Scientist: The target is a CFEM domain-containing protein from Agaricales, possibly just one domain of it: MRFSKALLLTALATASSASVLMWRRQDIPQCALKCRASTDPGGCDLDDSACLCKNEDFVTNVKECITDTCDADDVATSLEIIEAQCAAAGVPIDA

The starting minibinder is: NQALAELEESEELIGQIMDIIVARLWRMIAEFRRQHPELAKKYMSRKRVREFMAEEYDRILSMLEGMSNKELRELLAALQAQ

The predicted pose of the binder on its target:
Amino acid sequence: MRFSKALLLTALATASSASVLMWRRQDIPQCALKCRASTDPGGCDLDDSACLCKNEDFVTNVKECITDTCDADDVATSLEIIEAQCAAAGVPIDA
Amino acid sequence: NQALAELEESEELIGQIMDIIVARLWRMIAEFRRQHPELAKKYMSRKRVREFMAEEYDRILSMLEGMSNKELRELLAALQAQ
């Protein structure tokens, strides 16, 4: 039940086609989506999950933004989702 | 059912449009840093750029949430044609 009101019900599954927007579809809290958008992707295409997950600066900076700006419940949810998505991309990350 | 499907389409379109715009903004920032490294070092700290992008994210999201699905589809198509 993570909610921006207007975007509440969107976890729609163009994901099956090599997800372009990996971070958005997992009921990721809006504050985490904003953190992703406002963190330098370091030359990675935003649809390249493996590239983003291999970019240690990007991962660290996104986690820092989430920890600094999201509510505690959203922090836990967001970090769990990021770790799961990077593992699914074949680039597991340690917390 | 139709209202739910329409909301689901709206959120998907907004996400796709947002990703395109955000990617282009980061490309523009990278280009500026490449062409003007001393100005970027002096005025475009990581914190300032993050704050700029966070503010732009909110502004763009607000604009997109005010658009109909027809308008969103037309905008997405126009962005993809570039």
């Amino acid at each position: 039940m993570r909610f921006s009101k207007a975007l509440l019900l969107t976890a729609l599954a163009t994901a099956s086609s090599a997800s372009v927007l990996m971070w958005r579809r997992q009921d990721i809290p809006q504050c985490a989506l904003k953190c992703r958008a406002s963190t330098d992707p370091g030359g990675c295409d935003l649809d390249d999950s493996a590239c983003l997950c291999k970019n240690e600066d990007f991962v660290t900076n996104v986690k820092e933004c989430i920890t600094d700006t999201c509510d505690a419940d959203d922090v836990a949810t967001s970090l769990e989702i990021i770790e799961a998505q990077c593992a699914a991309a074949g680039v597991p990350i340690d917390a | 059912n139709q209202a739910l499907a329409e909301l689901e389409e709206s959120e998907e379109l907004i996400g796709q449009i947002m990703d395109i715009i955000v990617a282009r903004l980061w490309r523009m920032i990278a280009e500026f840093r490449r062409q003007h490294p001393e100005l970027a070092k002096k005025y475009m700290s990581r914190k300032r750029v993050r704050e700029f992008m966070a503010e732009e994210y909110d502004r763009i999201l607000s604009m997109l949430e005010g658009m109909s699905n027809k308008e969103l589809r037309e905008l997405l198509a126009a962005l993809q044609a570039q």

Colleague: All structures and binding effects here are computed predictions, not measurements.

Scientist: I only have budget for variants that improve binding. Does Asp19 to Gln, in the binder's first helix, qualify?

Colleague: It qualifies; predicted binding goes up. Asp19 forms a salt bridge with target Arg36, whereas Gln lies against target Trp23 in a shifted pose. A neutral amide may suit that aromatic neighbor better than a charge. This becomes the template, the design to beat.

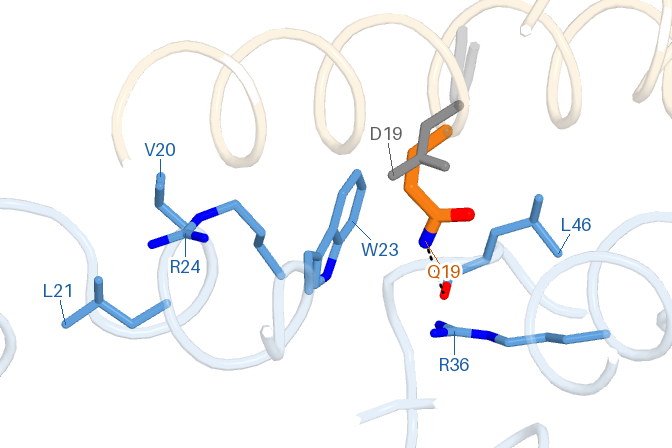
Asp19 to Gln near target Trp23 and Arg36, with the old side chain gray, the new one orange and target residues blue. In every panel, a dashed line is a polar contact in that particular model; only those that persist from model to model count as bonds in the text.

Scientist: Does the Gln19 to Tyr variant hold the target more tightly?

Colleague: Seemingly not; its modelled grip stays similar. The ring leaves target Trp23 for Leu46 and Asp47, and binder Arg27 pairs with target Asp45. That looks like an even trade, so Gln stays.

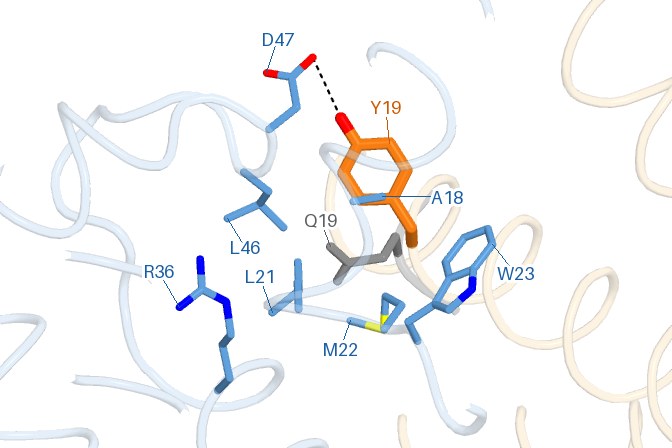
Gln19 to Tyr, with target Trp23, Leu46 and Asp47.

Scientist: I'm tempted to drop Glu11 to Arg with Tyr57 to Lys. Would I miss a better binder?

Colleague: No, drop it; predicted binding falls sharply, and no reliable pose emerges. In the template, Glu11 touches target Gln26, while Tyr57, in the third helix, hydrogen-bonds to target Gln30 and covers Leu33, Lys34 and Ala37. Swapping that ring for a positive charge beside target Lys34 could hurt, but the two edits aren't separated.

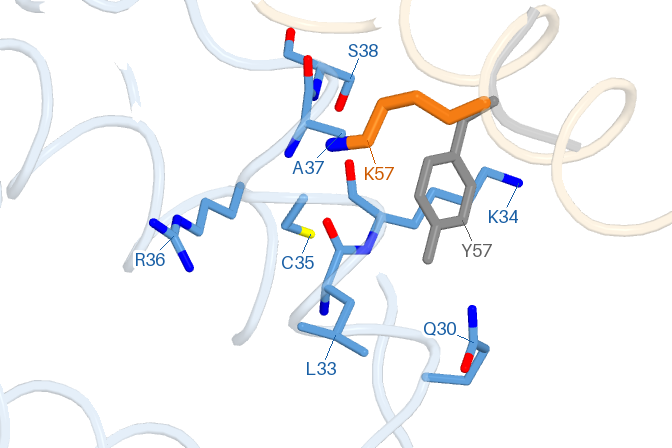
Tyr57 to Lys, laid onto the earlier pose, with target Gln30, Leu33, Lys34 and Ala37.

Scientist: Rank Trp26 to Leu against the template.

Colleague: The template is predicted to be far stronger, and the variant can't be placed with confidence. Trp26, in the first helix, hydrogen-bonds to the backbone of target Ala37 and spreads across Ser38, Thr39, Asp40 and Pro41. Leu has neither the breadth nor a side-chain donor, which probably explains the loss.

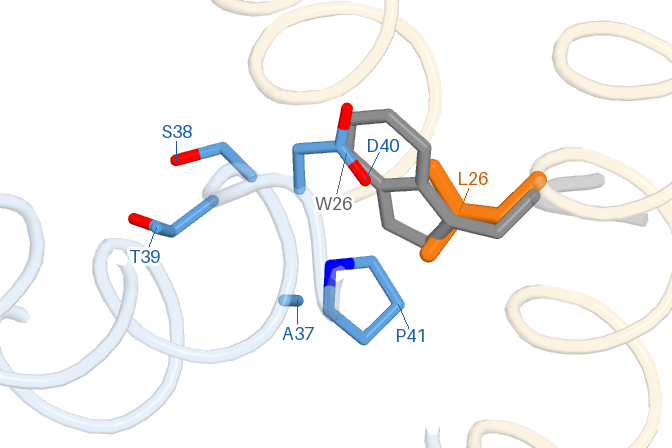
Trp26 to Leu, laid onto the earlier pose, with target Ala37 through Pro41.

Scientist: Does Glu8 to Arg cost us any binding?

Colleague: No, predicted binding holds. Glu8, early in the first helix, only grazes target Arg24 and Gln26, and Arg finds no lasting partner. The template stands.

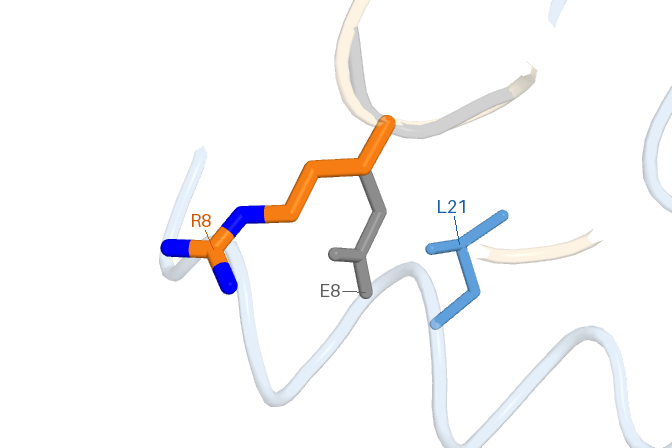
Glu8 to Arg, with the old binder laid onto the new pose, near target Leu21.

Scientist: Does Ala54 to Met earn a place in my budget?

Colleague: It does; computed binding rises. Ala54, in the third helix, scarcely reaches target Lys34 and Ser38. Met rests against target Lys34 and Thr69, and there's a backbone hydrogen bond with Ser38. Its long, flexible side chain probably fills spare room. As the pose shifts, binder Arg50 reaches target Cys65 and Asp68, though binder Tyr57 leaves target Leu33. This is the new template.

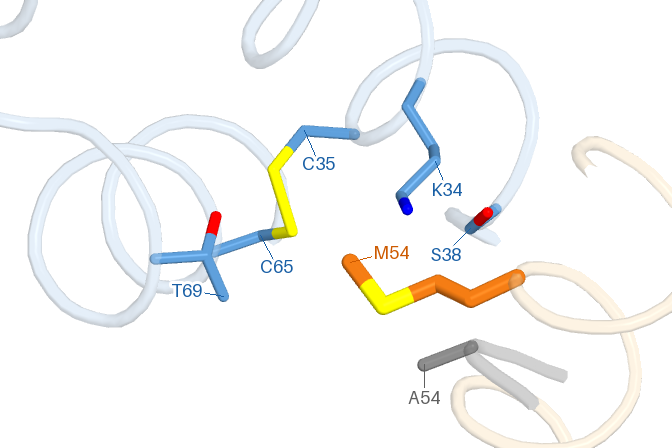
Ala54 to Met, with target Lys34, Ser38 and Thr69.

Scientist: Does Trp26 to Asn give a tighter hold?

Colleague: Seemingly not; the modelled grip loosens drastically. Asn keeps only target Pro41, losing the bond to Ala37 and the rest of the patch. With both Leu and Asn faring badly, the broad indole ring seems to be what matters. We keep Trp.

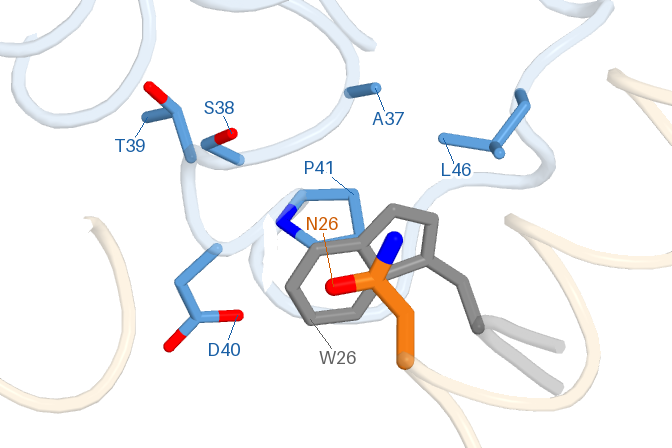
Trp26 to Asn, with target Ala37 through Pro41.

Scientist: Would skipping Tyr57 to Phe mean missing a better binder?

Colleague: No, it's expected to bind about the same. In this template Tyr57 touches target Lys34 and Ala37 without a hydrogen bond. Phe keeps both and adds target Trp23 and Leu33. The hydroxyl looks dispensable here, but Tyr stays.

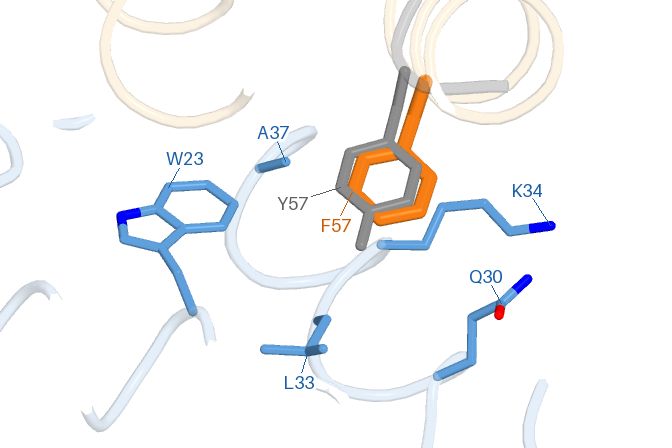
Tyr57 to Phe, with target Trp23, Leu33, Lys34 and Ala37.

Scientist: Which binds more strongly, Gln80 to Trp or the template?

Colleague: Neither; the predictions look equivalent. Position 80, in the fourth helix, makes no lasting target contact either way. Binder Glu12 pairs with target Arg24 in the shifted pose, to no evident benefit, so we keep Gln.

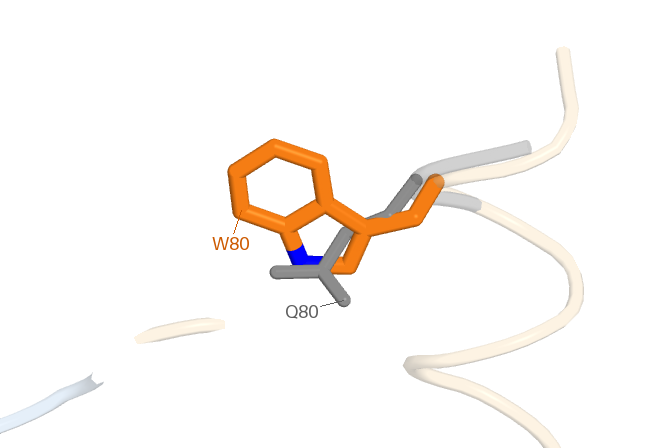
Gln80 to Trp, with the old binder laid onto the new pose and no target residue close enough to draw.

Scientist: Is there a cost to combining Ala23 to Gln with Arg50 to Gln?

Colleague: No, there's a predicted gain. In the first helix, Gln23 keeps Ala's contact with target Leu46 and adds a hydrogen bond to its backbone. In the third, Gln50 gives up Arg's bridge to target Asp68 and only skims the surface. Binder Arg27 and Lys47 gain bridges to target Asp45 and Glu64, respectively. Neither edit can claim the credit alone, and both enter the template.

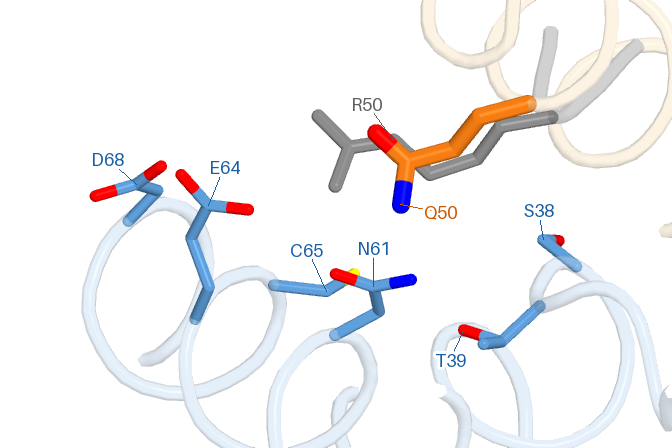
Arg50 to Gln, with target Ser38, Cys65 and Asp68.

Scientist: Is Arg46 to Tyr with Tyr57 to Trp worth funding?

Colleague: It isn't; predicted binding goes down. Binder Tyr46, in the third helix, still touches target Asn61 but loses Arg's hydrogen bond to it and the bridge to Glu64. Trp57 covers the same patch as Tyr but lacks the bond to target Gln30, which Tyr makes in this template. Binder Glu11 and Lys47 also lose salt bridges. Either edit could be responsible, and neither is kept.

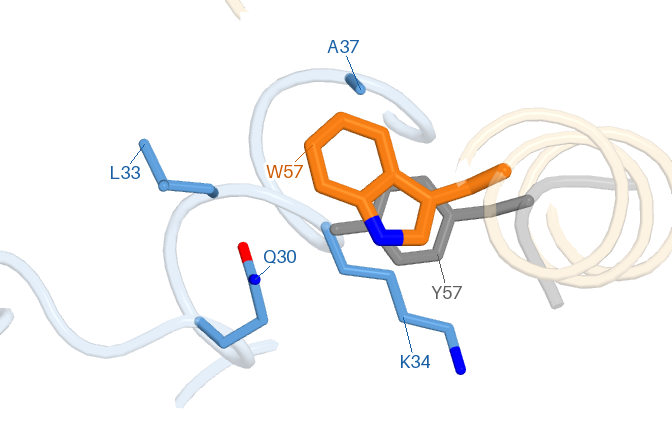
Tyr57 to Trp, with target Gln30, Leu33, Lys34 and Ala37.

Scientist: Does Tyr57 to Asp tighten the grip?

Colleague: Seemingly not; it loosens in the model. Asp loses target Gln30 and Leu33 and hardly reaches Lys34 or Ala37. Since Phe is tolerated, the site probably favors a ring's nonpolar surface over a short acid, even beside a lysine. The template is unchanged.

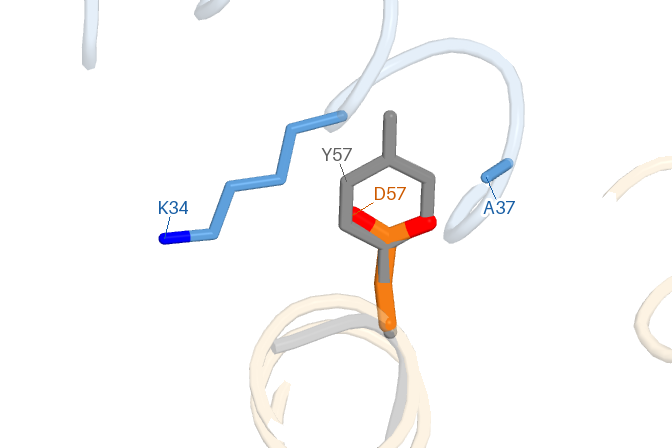
Tyr57 to Asp, with the old binder laid onto the new pose, near target Lys34 and Ala37.

Scientist: If I drop Met18 to Phe with Gln23 to Glu, do I miss anything?

Colleague: No, expected binding declines. Met18, in the first helix, just brushes target Trp23; Phe meets target Ala37, which binder Val22 loses. Glu23 keeps the backbone bond to target Leu46 but puts negative charge near Asp45 and Asp47. Repulsion is plausible, though Phe may contribute too. Neither carries forward.

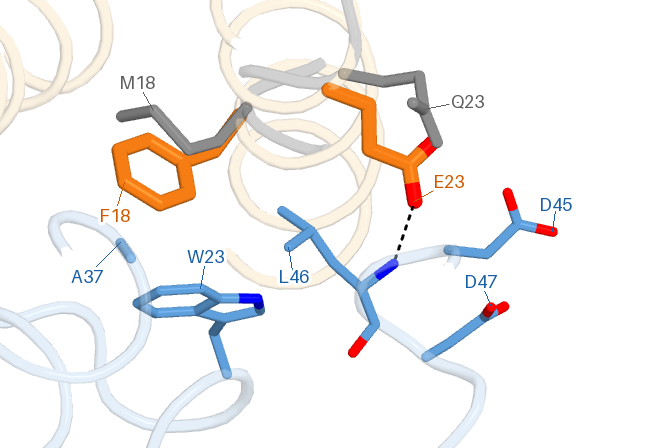
Gln23 to Glu and Met18 to Phe, with the old binder laid onto the new pose, near target Ala37, Asp45, Leu46 and Asp47.

Scientist: How does Val22 to Met with Arg46 to Ser rank?

Colleague: Level with the template, by prediction. Met22, in the first helix, keeps Val's contact with target Ala37 but loses Leu46, and binder Ser46 lets go of target Asn61 and Glu64. Binder Trp26 now reaches target Leu46, and binder Gln50 bonds to target Thr39, perhaps compensating. The template stays.

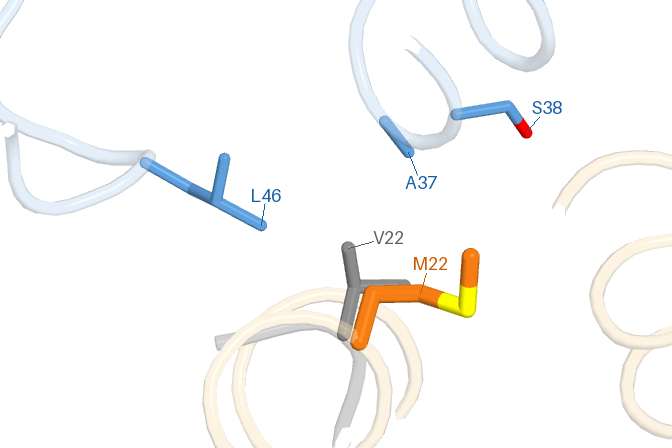
Val22 to Met, with target Ala37, Ser38 and Leu46.

Scientist: Does Glu11 to Lys with Met63 to Lys cost anything?

Colleague: No, computed binding holds. Lys11 loses Glu's salt bridge to target Arg25, and position 63, in the third helix, is uninvolved either way. That bridge seems expendable, which hints that Tyr57 to Lys is the main problem in the earlier pair. With no gain, the template remains.

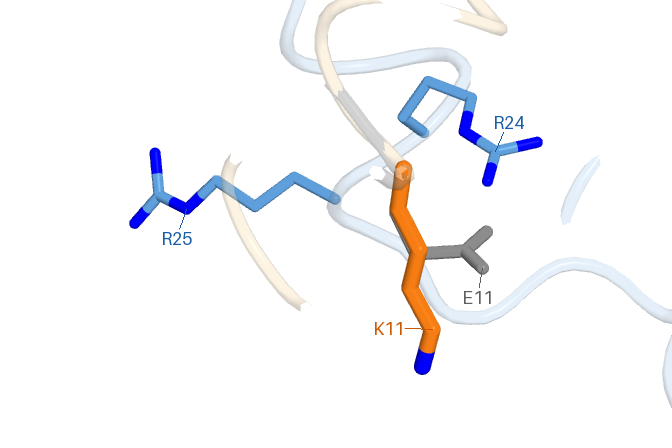
Glu11 to Lys, with target Arg24 and Arg25.

Scientist: Does Arg27 to Asn with Met53 to Asn make the budget?

Colleague: It doesn't; predicted binding drops. Asn27, in the first helix, loses Arg's bridge to target Asp45. Asn53, in the third, still touches target Ser38, as Met does. This pair alone can't say which matters, and neither is kept.

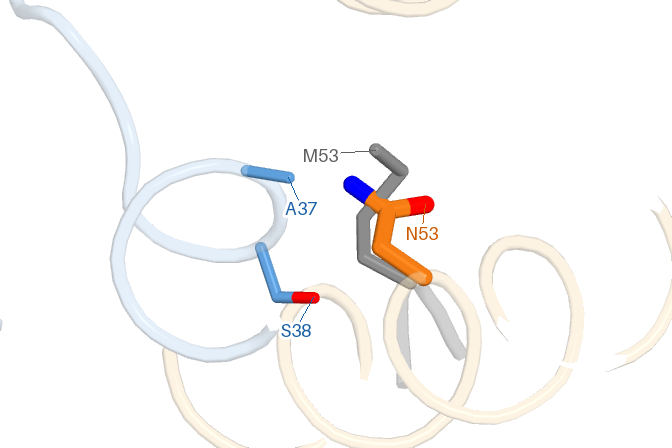
Met53 to Asn, with target Ala37 and Ser38.

Scientist: Does Arg27 to Asn by itself hold on more tightly?

Colleague: Seemingly not; the modelled grip stays similar without the bridge to target Asp45, so Arg stays. That points to Met53 to Asn in the pair. The contacts don't explain why, though Met's larger nonpolar surface may matter.

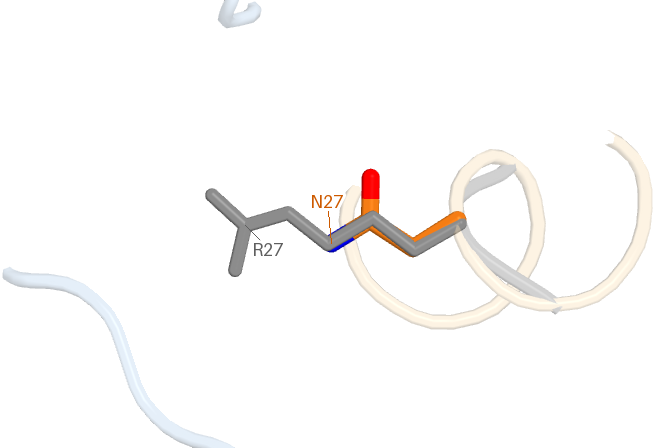
Arg27 to Asn, with the old binder laid onto the new pose and no target residue close enough to draw.

Scientist: Which design is best overall?

Colleague: The template carrying Asp19 to Gln, Ala23 to Gln, Arg50 to Gln and Ala54 to Met. It has a confidently modelled interface and is predicted to bind far better than the start: NQALAELEESEELIGQIMQIIVQRLWRMIAEFRRQHPELAKKYMSRKRVQEFMMEEYDRILSMLEGMSNKELRELLAALQAQ

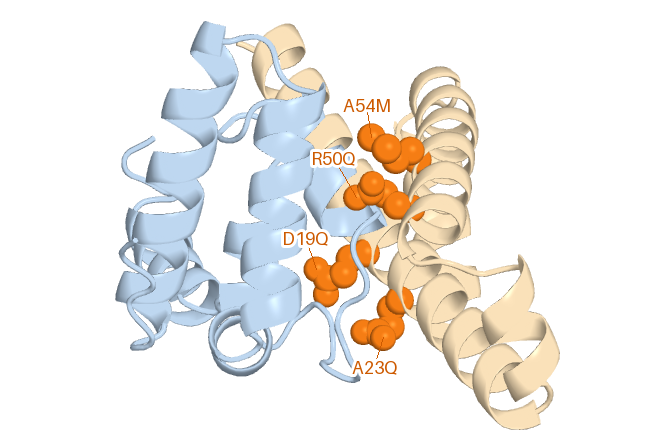
The final complex, with the target pale blue, the binder pale orange and side chains that differ from the start as orange spheres.

Scientist: So what does this target want from a binder?

Colleague: The predictions favor Trp at binder position 26, across target Ala37 to Pro41, and Tyr or Phe at 57, over target Leu33, Lys34 and Ala37. They favor Met at 54 and probably 53, around target Ser38, and neutral Gln or Tyr at 19. Gln at 23 and 50 helps as a pair, while the salt bridges from binder Glu11, Arg27 and Arg46 look optional. They argue against shrinking binder Trp26, putting a charge at 57 and, less certainly, placing an acid at 23 beside target Asp45 and Asp47.